Engineer: The target is a ribosomal protein/NADH dehydrogenase domain-containing protein from Endogonaceae, possibly just one domain of it: MSKTALLERLTTGLGATKINPSVRKVSLVYSFKGKHNCMGAKHFRRRNLPRLRYANPSVEFIVTKSQVETIVPTLTIEFADETKKVFEVPRMRSEAICRQLLEVAAAESM

The starting antibody Fv, numbered sequentially along each chain, is: VH: QVQLQQSGADLVRPGASVKLSCTASGFIFTKYFMHWVKQRPEQGLEWIGRIAPKNGNAKYAPKFQDKATLTADTSSNTAYLQLSSLTSEDTAVYYCGRGLYIDSWGQGTTLTVSS VL: DIVMTQSQKLMSTSVGDRVSITCKASQIIRIQVAWYQQKPGQSPKPLIYLAIIRFTGVPDRFTGSGSGTDFTLTINNVQSDDLADYFCLQDDSLPLTFGAGTKLELK

Folding the sequences together gives this model.
């Protein structure tokens, strides 16, 4: 893939946007063995998250994968004032997960 | 890197008050909660409360509501735990801890309350 | 208050074994659990947060699992340095509450 094609992929589409500077850290937890419960989270990690990382270099993005099927995929958003929002995202499409992140990250957490 | 340096061991009489300190370095003090945790032999860890140093807002476990007062001094990067009306039940090791997940702990301060 | 129950107070193991330490919450707390290691005379050391995320510098033989109410810390290939007390902590609701601990010792 050319550098131009990679840059276009990272700068266009859902997740290619700046989020509220009060967001400090975003953590995604899911399971390799979570089947359809985690399919949306896997796609979010692959499709949307690279765009968010590129557009928001000051935000820490953590992805942790478990080999245990019973983990409920979960998105956690931590804010600069040490508040957090925690969302279970089983069976959600990657686009819905990303929109939920963007909805929460557009508002001041105070 | 990240350090929480606690005040030294203290021996105090019943009925007195004590103020324990926790001095932070290696991070921006006003960006993290500071927690206090009590540990007694055979009783495990008990969360006392936390303070947001930026604005002084503190939250306490109900059992410590009338025992403990948390303060912070942002000019010295120091969090304080004041314990009042001391009894033998307050004899313990006290830890400070940083952040949402308590990701760094001080070395502990041993408090002994004895006649 | 949320009660965190570690049903095993003492577990005996051998170097090289796989050990699982459990923690049960009295109500659903999603993934909001942390795990700590404590050796005698030392402060607690952080291992895991958000049920499965290792803190920086924690060896990958320490793994966390669970969500809801039932949580597990698994130590693969136990080393002699892993002999310690292990505590869970819930951070879903105030007051924060700890499990009573599980001591890991050699057979």

Analyst: All structures and binding outcomes here are computed predictions, not assay measurements.

Engineer: The first trial pairs heavy-chain F33N with heavy-chain L100G. Both original residues rest against the target's E82 and make backbone hydrogen bonds with it; L100 also touches E78 and K84. Will the binder engage more strongly?

Analyst: No, far less strongly, by prediction, and no reliable pose emerges. Glycine removes leucine's packing surface and probably loosens CDR-H3, though the edits can't be judged separately here.

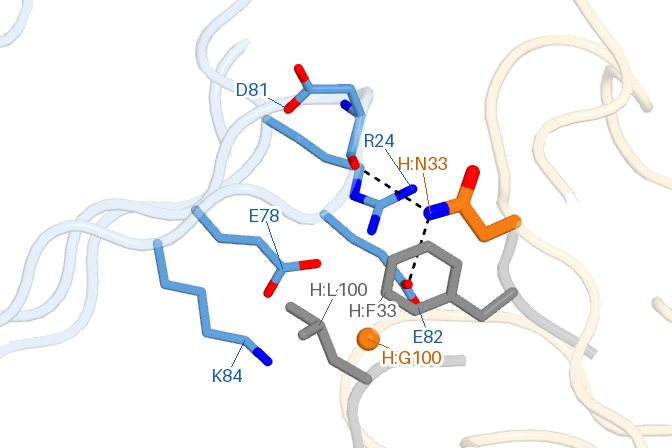
Heavy-chain L100G and F33N near target R24, E78, E82 and K84, with old side chains gray, new ones orange and target residues blue. In every panel, a dashed line is a polar contact in that particular model; the text follows the consensus of the predictions, so the two can differ.

Engineer: Heavy-chain G99 grazes target E82, and light-chain L50 sits against T76. Would a variant with G99L and L50W outcompete the baseline?

Analyst: No, it is predicted to lose badly, without a dependable placement. Both edits add bulk, so crowding is plausible at either site.

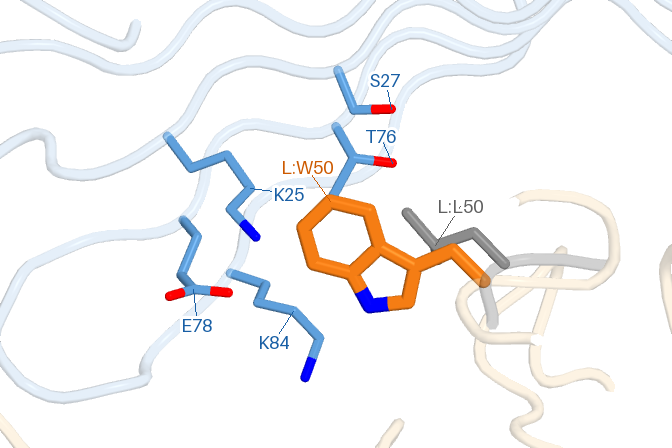
Light-chain L50W beside target K25, S27, T76, E78 and K84.

Engineer: Light-chain D91, in CDR-L3, forms a salt bridge with target K84. Does D91R strengthen the hold?

Analyst: No, predicted binding gets much weaker, and the pose becomes uncertain. Putting a positive charge opposite a lysine likely turns attraction into repulsion.

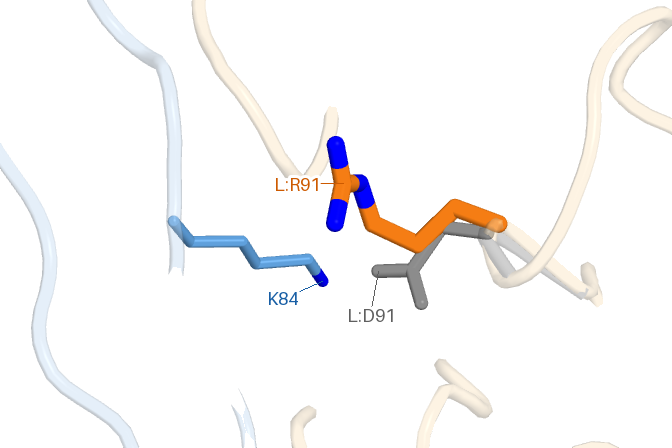
Light-chain D91R laid onto the earlier design's pose, with target K84.

Engineer: Light-chain Y49, a framework residue, lies against target K25 and hydrogen-bonds to it. What happens with Y49R?

Analyst: Predicted binding drops sharply, leaving no trustworthy pose. Tyrosine offers lysine a flat surface and a hydroxyl partner; arginine probably fits less well and brings a like charge.

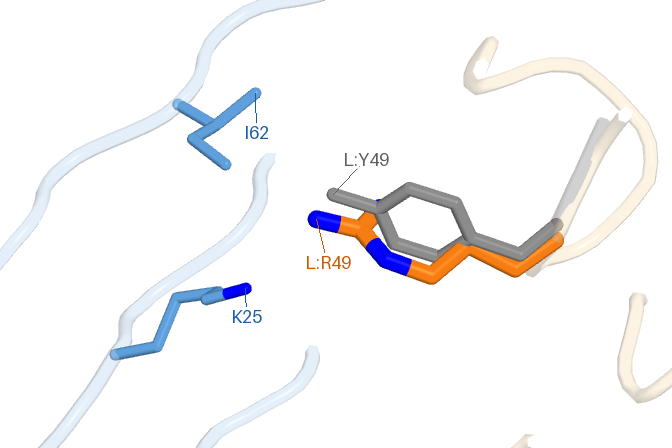
Light-chain Y49R with target K25 and I62.

Engineer: Take light-chain Y49S, at that same K25 contact, with light-chain I52L, where isoleucine touches target V29 and T64. Is this variant at least as good as the baseline?

Analyst: No, it falls far short in the prediction, and its placement is unclear. Serine keeps a hydroxyl but lacks the ring and its reach. I suspect that more than the conservative leucine edit, though this trial doesn't separate them.

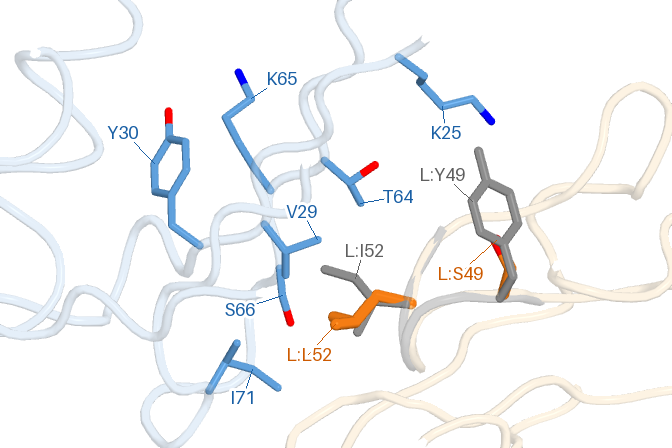
Light-chain I52L and Y49S near target K25, V29, T64 and I71.

Engineer: Does light-chain D91E, at the salt bridge to target K84, improve or worsen binding?

Analyst: It worsens predicted binding. E91 makes a backbone hydrogen bond with K84, but the salt bridge is gone. Charge alone seems insufficient: the extra methylene probably misplaces the carboxylate.

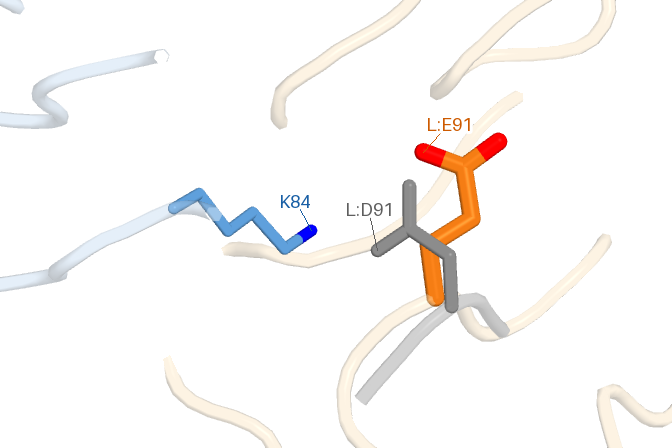
Light-chain D91E with target K84.

Engineer: Heavy-chain Y101 packs against target E78 and hydrogen-bonds to it, while light-chain I31 touches V29 and T74. Will Y101S with I31V engage the target more strongly?

Analyst: No, much less strongly, as modelled, with no settled pose. Both side chains shrink, which could leave gaps at separate parts of the interface.

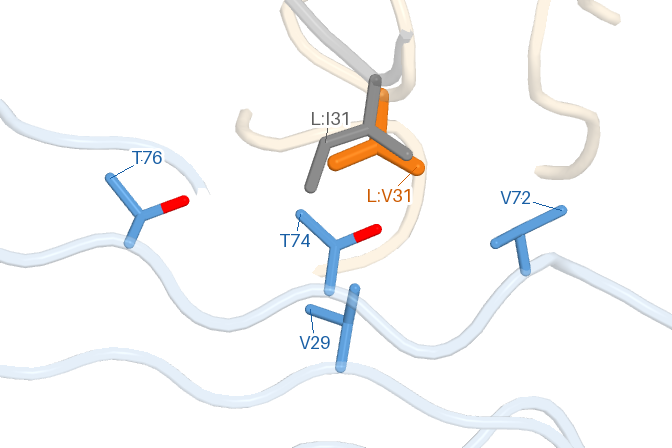
Light-chain I31V among target V29, V72, T74 and T76.

Engineer: Heavy-chain Y32 only brushes target R24 and E82. Would Y32I, together with heavy-chain Y101P at the E78 contact, outcompete the baseline?

Analyst: No, it is expected to lose heavily, and it finds no convincing pose. Proline can't reproduce tyrosine's side-chain hydrogen bond and may distort CDR-H3. The isoleucine's share is unknown.

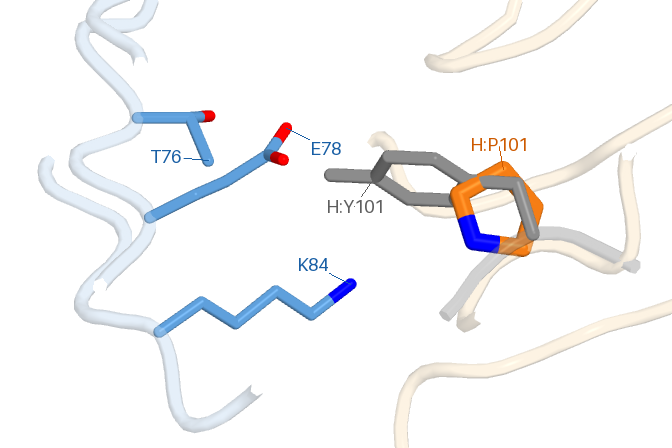
Heavy-chain Y101P laid onto the earlier design's pose, with target T76, E78 and K84.

Engineer: Light-chain I53, in CDR-L2, nestles against target V29, I62 and T64. Does I53S strengthen the hold?

Analyst: No, computed binding gets weaker. S53 hydrogen-bonds to T64, and light-chain D91 gains a backbone hydrogen bond with K84, but the isoleucine's packing disappears and light-chain L50 leaves T76. This largely nonpolar patch on the target's strands apparently values hydrophobic cover over an added polar bond.

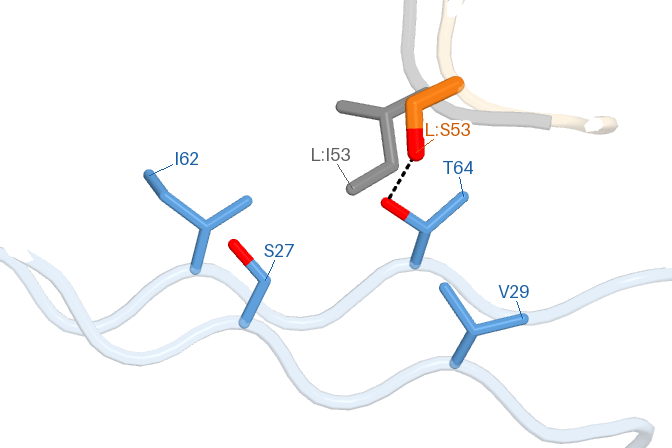
Light-chain I53S with target S27, V29, I62 and T64.

Engineer: What happens with heavy-chain Y32R, in CDR-H1, where tyrosine makes only glancing contact with target R24 and E82?

Analyst: Predicted binding increases, and this becomes the baseline. R32 packs against E82, although it sits near the like-charged R24 and heavy-chain K31 loses its backbone hydrogen bond to R24. Closer contact with the acidic E82 presumably outweighs those costs.

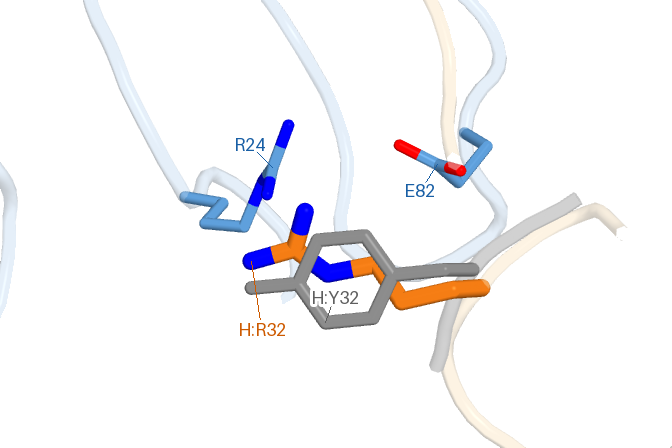
Heavy-chain Y32R with target R24 and E82.

Engineer: Now heavy-chain G99H, where glycine skims target E82, and light-chain Y49D, where tyrosine holds K25. Does that variant at least match the baseline?

Analyst: No, the prediction puts it far below, with no reliable pose. Aspartate complements K25 in charge but, like arginine and serine, lacks the aromatic ring. Histidine may also crowd the glycine's site, so either edit could be responsible.

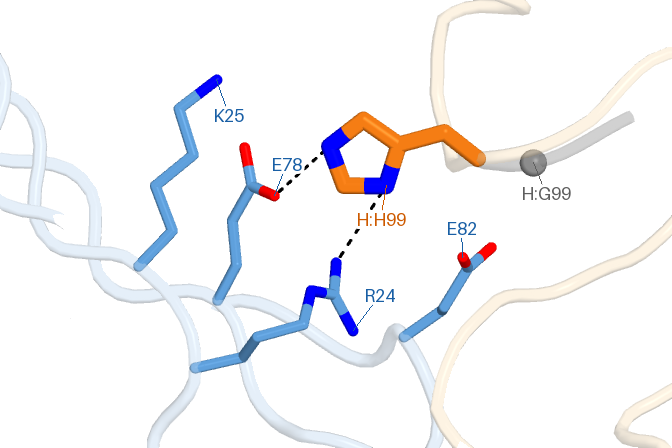
Heavy-chain G99H near target R24, K25, E78 and E82.

Engineer: Heavy-chain R32Y undoes the arginine against target E82, and heavy-chain Y101Q replaces the tyrosine bonded to E78. Better or worse?

Analyst: Far worse, by prediction, and the pose is uncertain. This amounts to the starting design plus Y101Q, and the start does have a defined pose. That implicates glutamine, which can donate a hydrogen bond but probably can't replace the ring's packing.

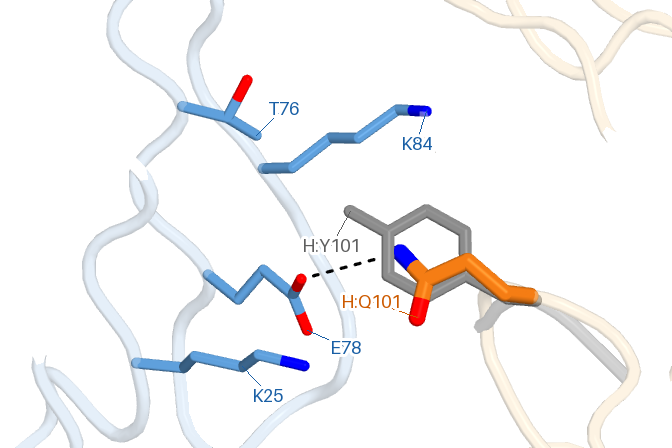
Heavy-chain Y101Q with target K25, T76, E78 and K84.

Engineer: Heavy-chain F33 contacts target E82. Light-chain R30 lies along V86 and E88, hydrogen-bonding to V86's backbone. Will F33E with R30Y engage more strongly?

Analyst: No, predicted engagement is far weaker, with no credible placement. Glutamate could repel E82, while tyrosine gives up a positive charge near E88 and perhaps the bond to V86.

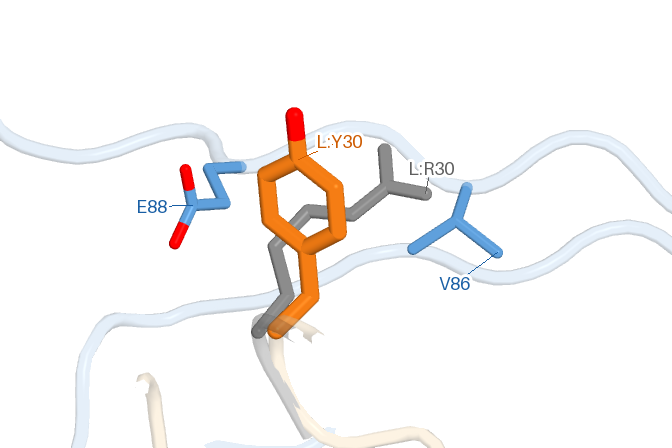
Light-chain R30Y laid onto the earlier design's pose, with target V86 and E88.

Engineer: Consider heavy-chain F33N, at the E82 contact, with light-chain D92S, where aspartate has no lasting target contact. Would that outcompete the baseline?

Analyst: Yes, it is predicted to, and both edits enter the baseline. N33 keeps the backbone hydrogen bond to E82 without the ring's packing, S92 stays off the target, and light-chain Q32 gains a hydrogen bond to K84. Neither edit can be credited alone, but tolerance of asparagine here points toward L100G as the first trial's problem.

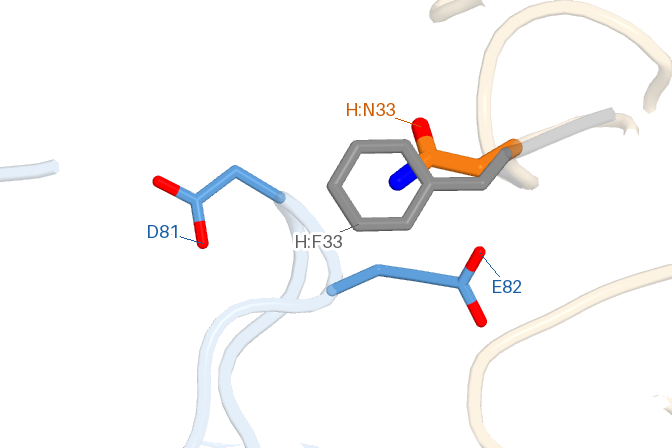
Heavy-chain F33N with target D81 and E82.

Engineer: In this baseline, heavy-chain R32 also forms a salt bridge with target E82. Heavy-chain L100 still touches E78, E82 and K84. Do R32S and L100V together strengthen the hold?

Analyst: No, modelled binding gets much weaker. V100 keeps leucine's contacts, but S32 hardly reaches E82. Heavy-chain Y101 trades E78 for K84, and light-chain Q32 loses its bond to K84, although heavy-chain K31 regains R24. The missing salt bridge is a likely cause, but valine may also shift the loop.

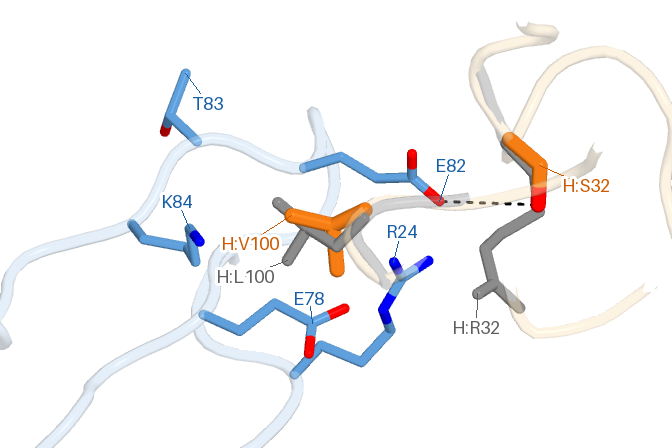
Heavy-chain L100V and R32S with target R24, E78, E82 and K84.

Engineer: Suppose we introduce heavy-chain R32K at the E82 salt bridge and heavy-chain Y101R at the E78 contact. What happens?

Analyst: Predicted binding falls steeply, and no pose is dependable. Both charges look suitable for glutamates, but lysine lacks arginine's broad bonding group, and arginine at 101 loses the ring and may repel the target's nearby K25 or K84.

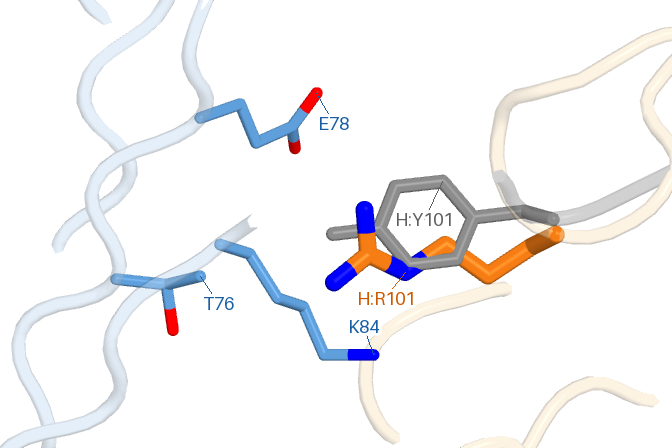
Heavy-chain Y101R laid onto the earlier design's pose, with target T76, E78 and K84.

Engineer: At those same E82 and E78 contacts, does heavy-chain R32H with Y101N reach the baseline's standard?

Analyst: No, it is predicted to fall short. H32 hydrogen-bonds to E82 without a salt bridge, and N101 only skims K25, E78 and K84. Heavy-chain K31 regains R24 and N33 settles against E82, but light-chain Q32 and D91 lose hydrogen bonds to K84. The shorter side chains seem to preserve the pose with a looser grip.

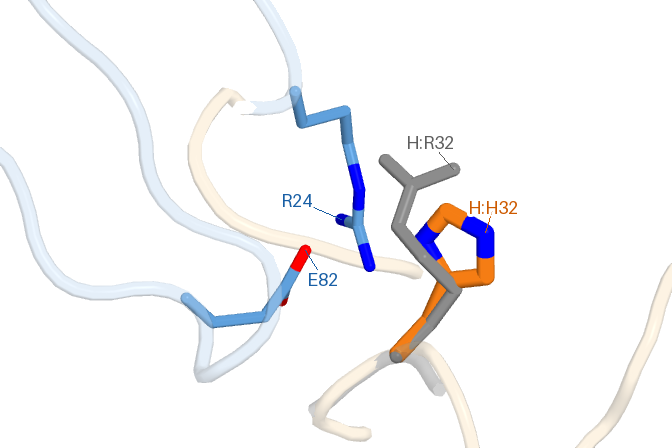
Heavy-chain R32H with target R24 and E82.

Engineer: Light-chain I52 touches target V29 and T64, while light-chain L96 has no persistent target contact. Does I52L with L96E improve or worsen binding?

Analyst: It improves predicted binding, so both edits are kept. L52 stays on V29 and exchanges T64 for the more hydrophobic I71. Heavy-chain Y101 adds contact with K84, while light-chain I31 leaves V29. Leucine's different branching may suit this patch, which casts further suspicion on Y49S in the earlier pairing. E96 makes no steady contact, so any contribution from it is unexplained.

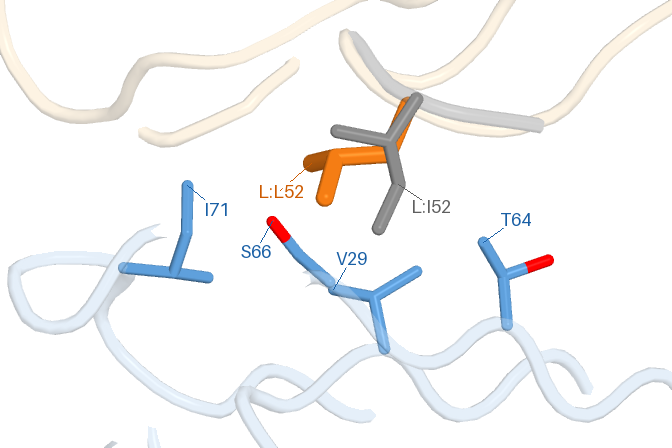
Light-chain I52L with target V29, T64, S66 and I71.

Engineer: Which design is best overall?

Analyst: That last one, predicted to bind far better than the start, with a confidently modelled interface. It carries heavy-chain Y32R and F33N, and light-chain I52L, D92S and L96E: VH: QVQLQQSGADLVRPGASVKLSCTASGFIFTKRNMHWVKQRPEQGLEWIGRIAPKNGNAKYAPKFQDKATLTADTSSNTAYLQLSSLTSEDTAVYYCGRGLYIDSWGQGTTLTVSS VL: DIVMTQSQKLMSTSVGDRVSITCKASQIIRIQVAWYQQKPGQSPKPLIYLALIRFTGVPDRFTGSGSGTDFTLTINNVQSDDLADYFCLQDSSLPETFGAGTKLELK

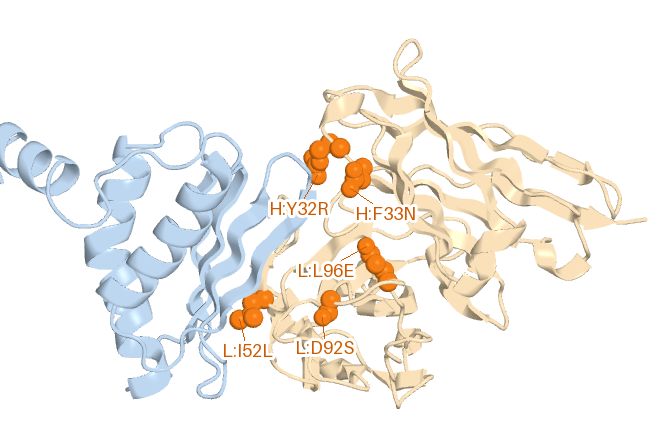
The whole final complex, target pale blue and binder pale orange, with side chains that differ from the start as orange spheres.

Engineer: So what does this target want from a binder?

Analyst: The predictions favor well-placed charges backed by close packing. Around target E82, that means arginine at heavy-chain 32, leucine at 100, and backbone hydrogen bonds from 33 and 100, with asparagine sufficient at 33. Target K84 favors the short aspartate at light-chain 91, supported by light-chain Q32. Tyrosines suit heavy-chain 101 against E78 and light-chain 49 against K25.

The patch around target V29, I62 and I71 favors branched hydrophobic side chains, leucine at light-chain 52 and isoleucine at 53. Light-chain R30, I31 and L50 cover V86, T74 and T76 respectively and look worth keeping, as does heavy-chain G99, though these were only changed in pairs.

The predictions argue against replacing either tyrosine, even with a complementary charge, against lengthening or reversing the charged side chain at light-chain 91, and against trading hydrophobic cover at light-chain 53 for a small polar group.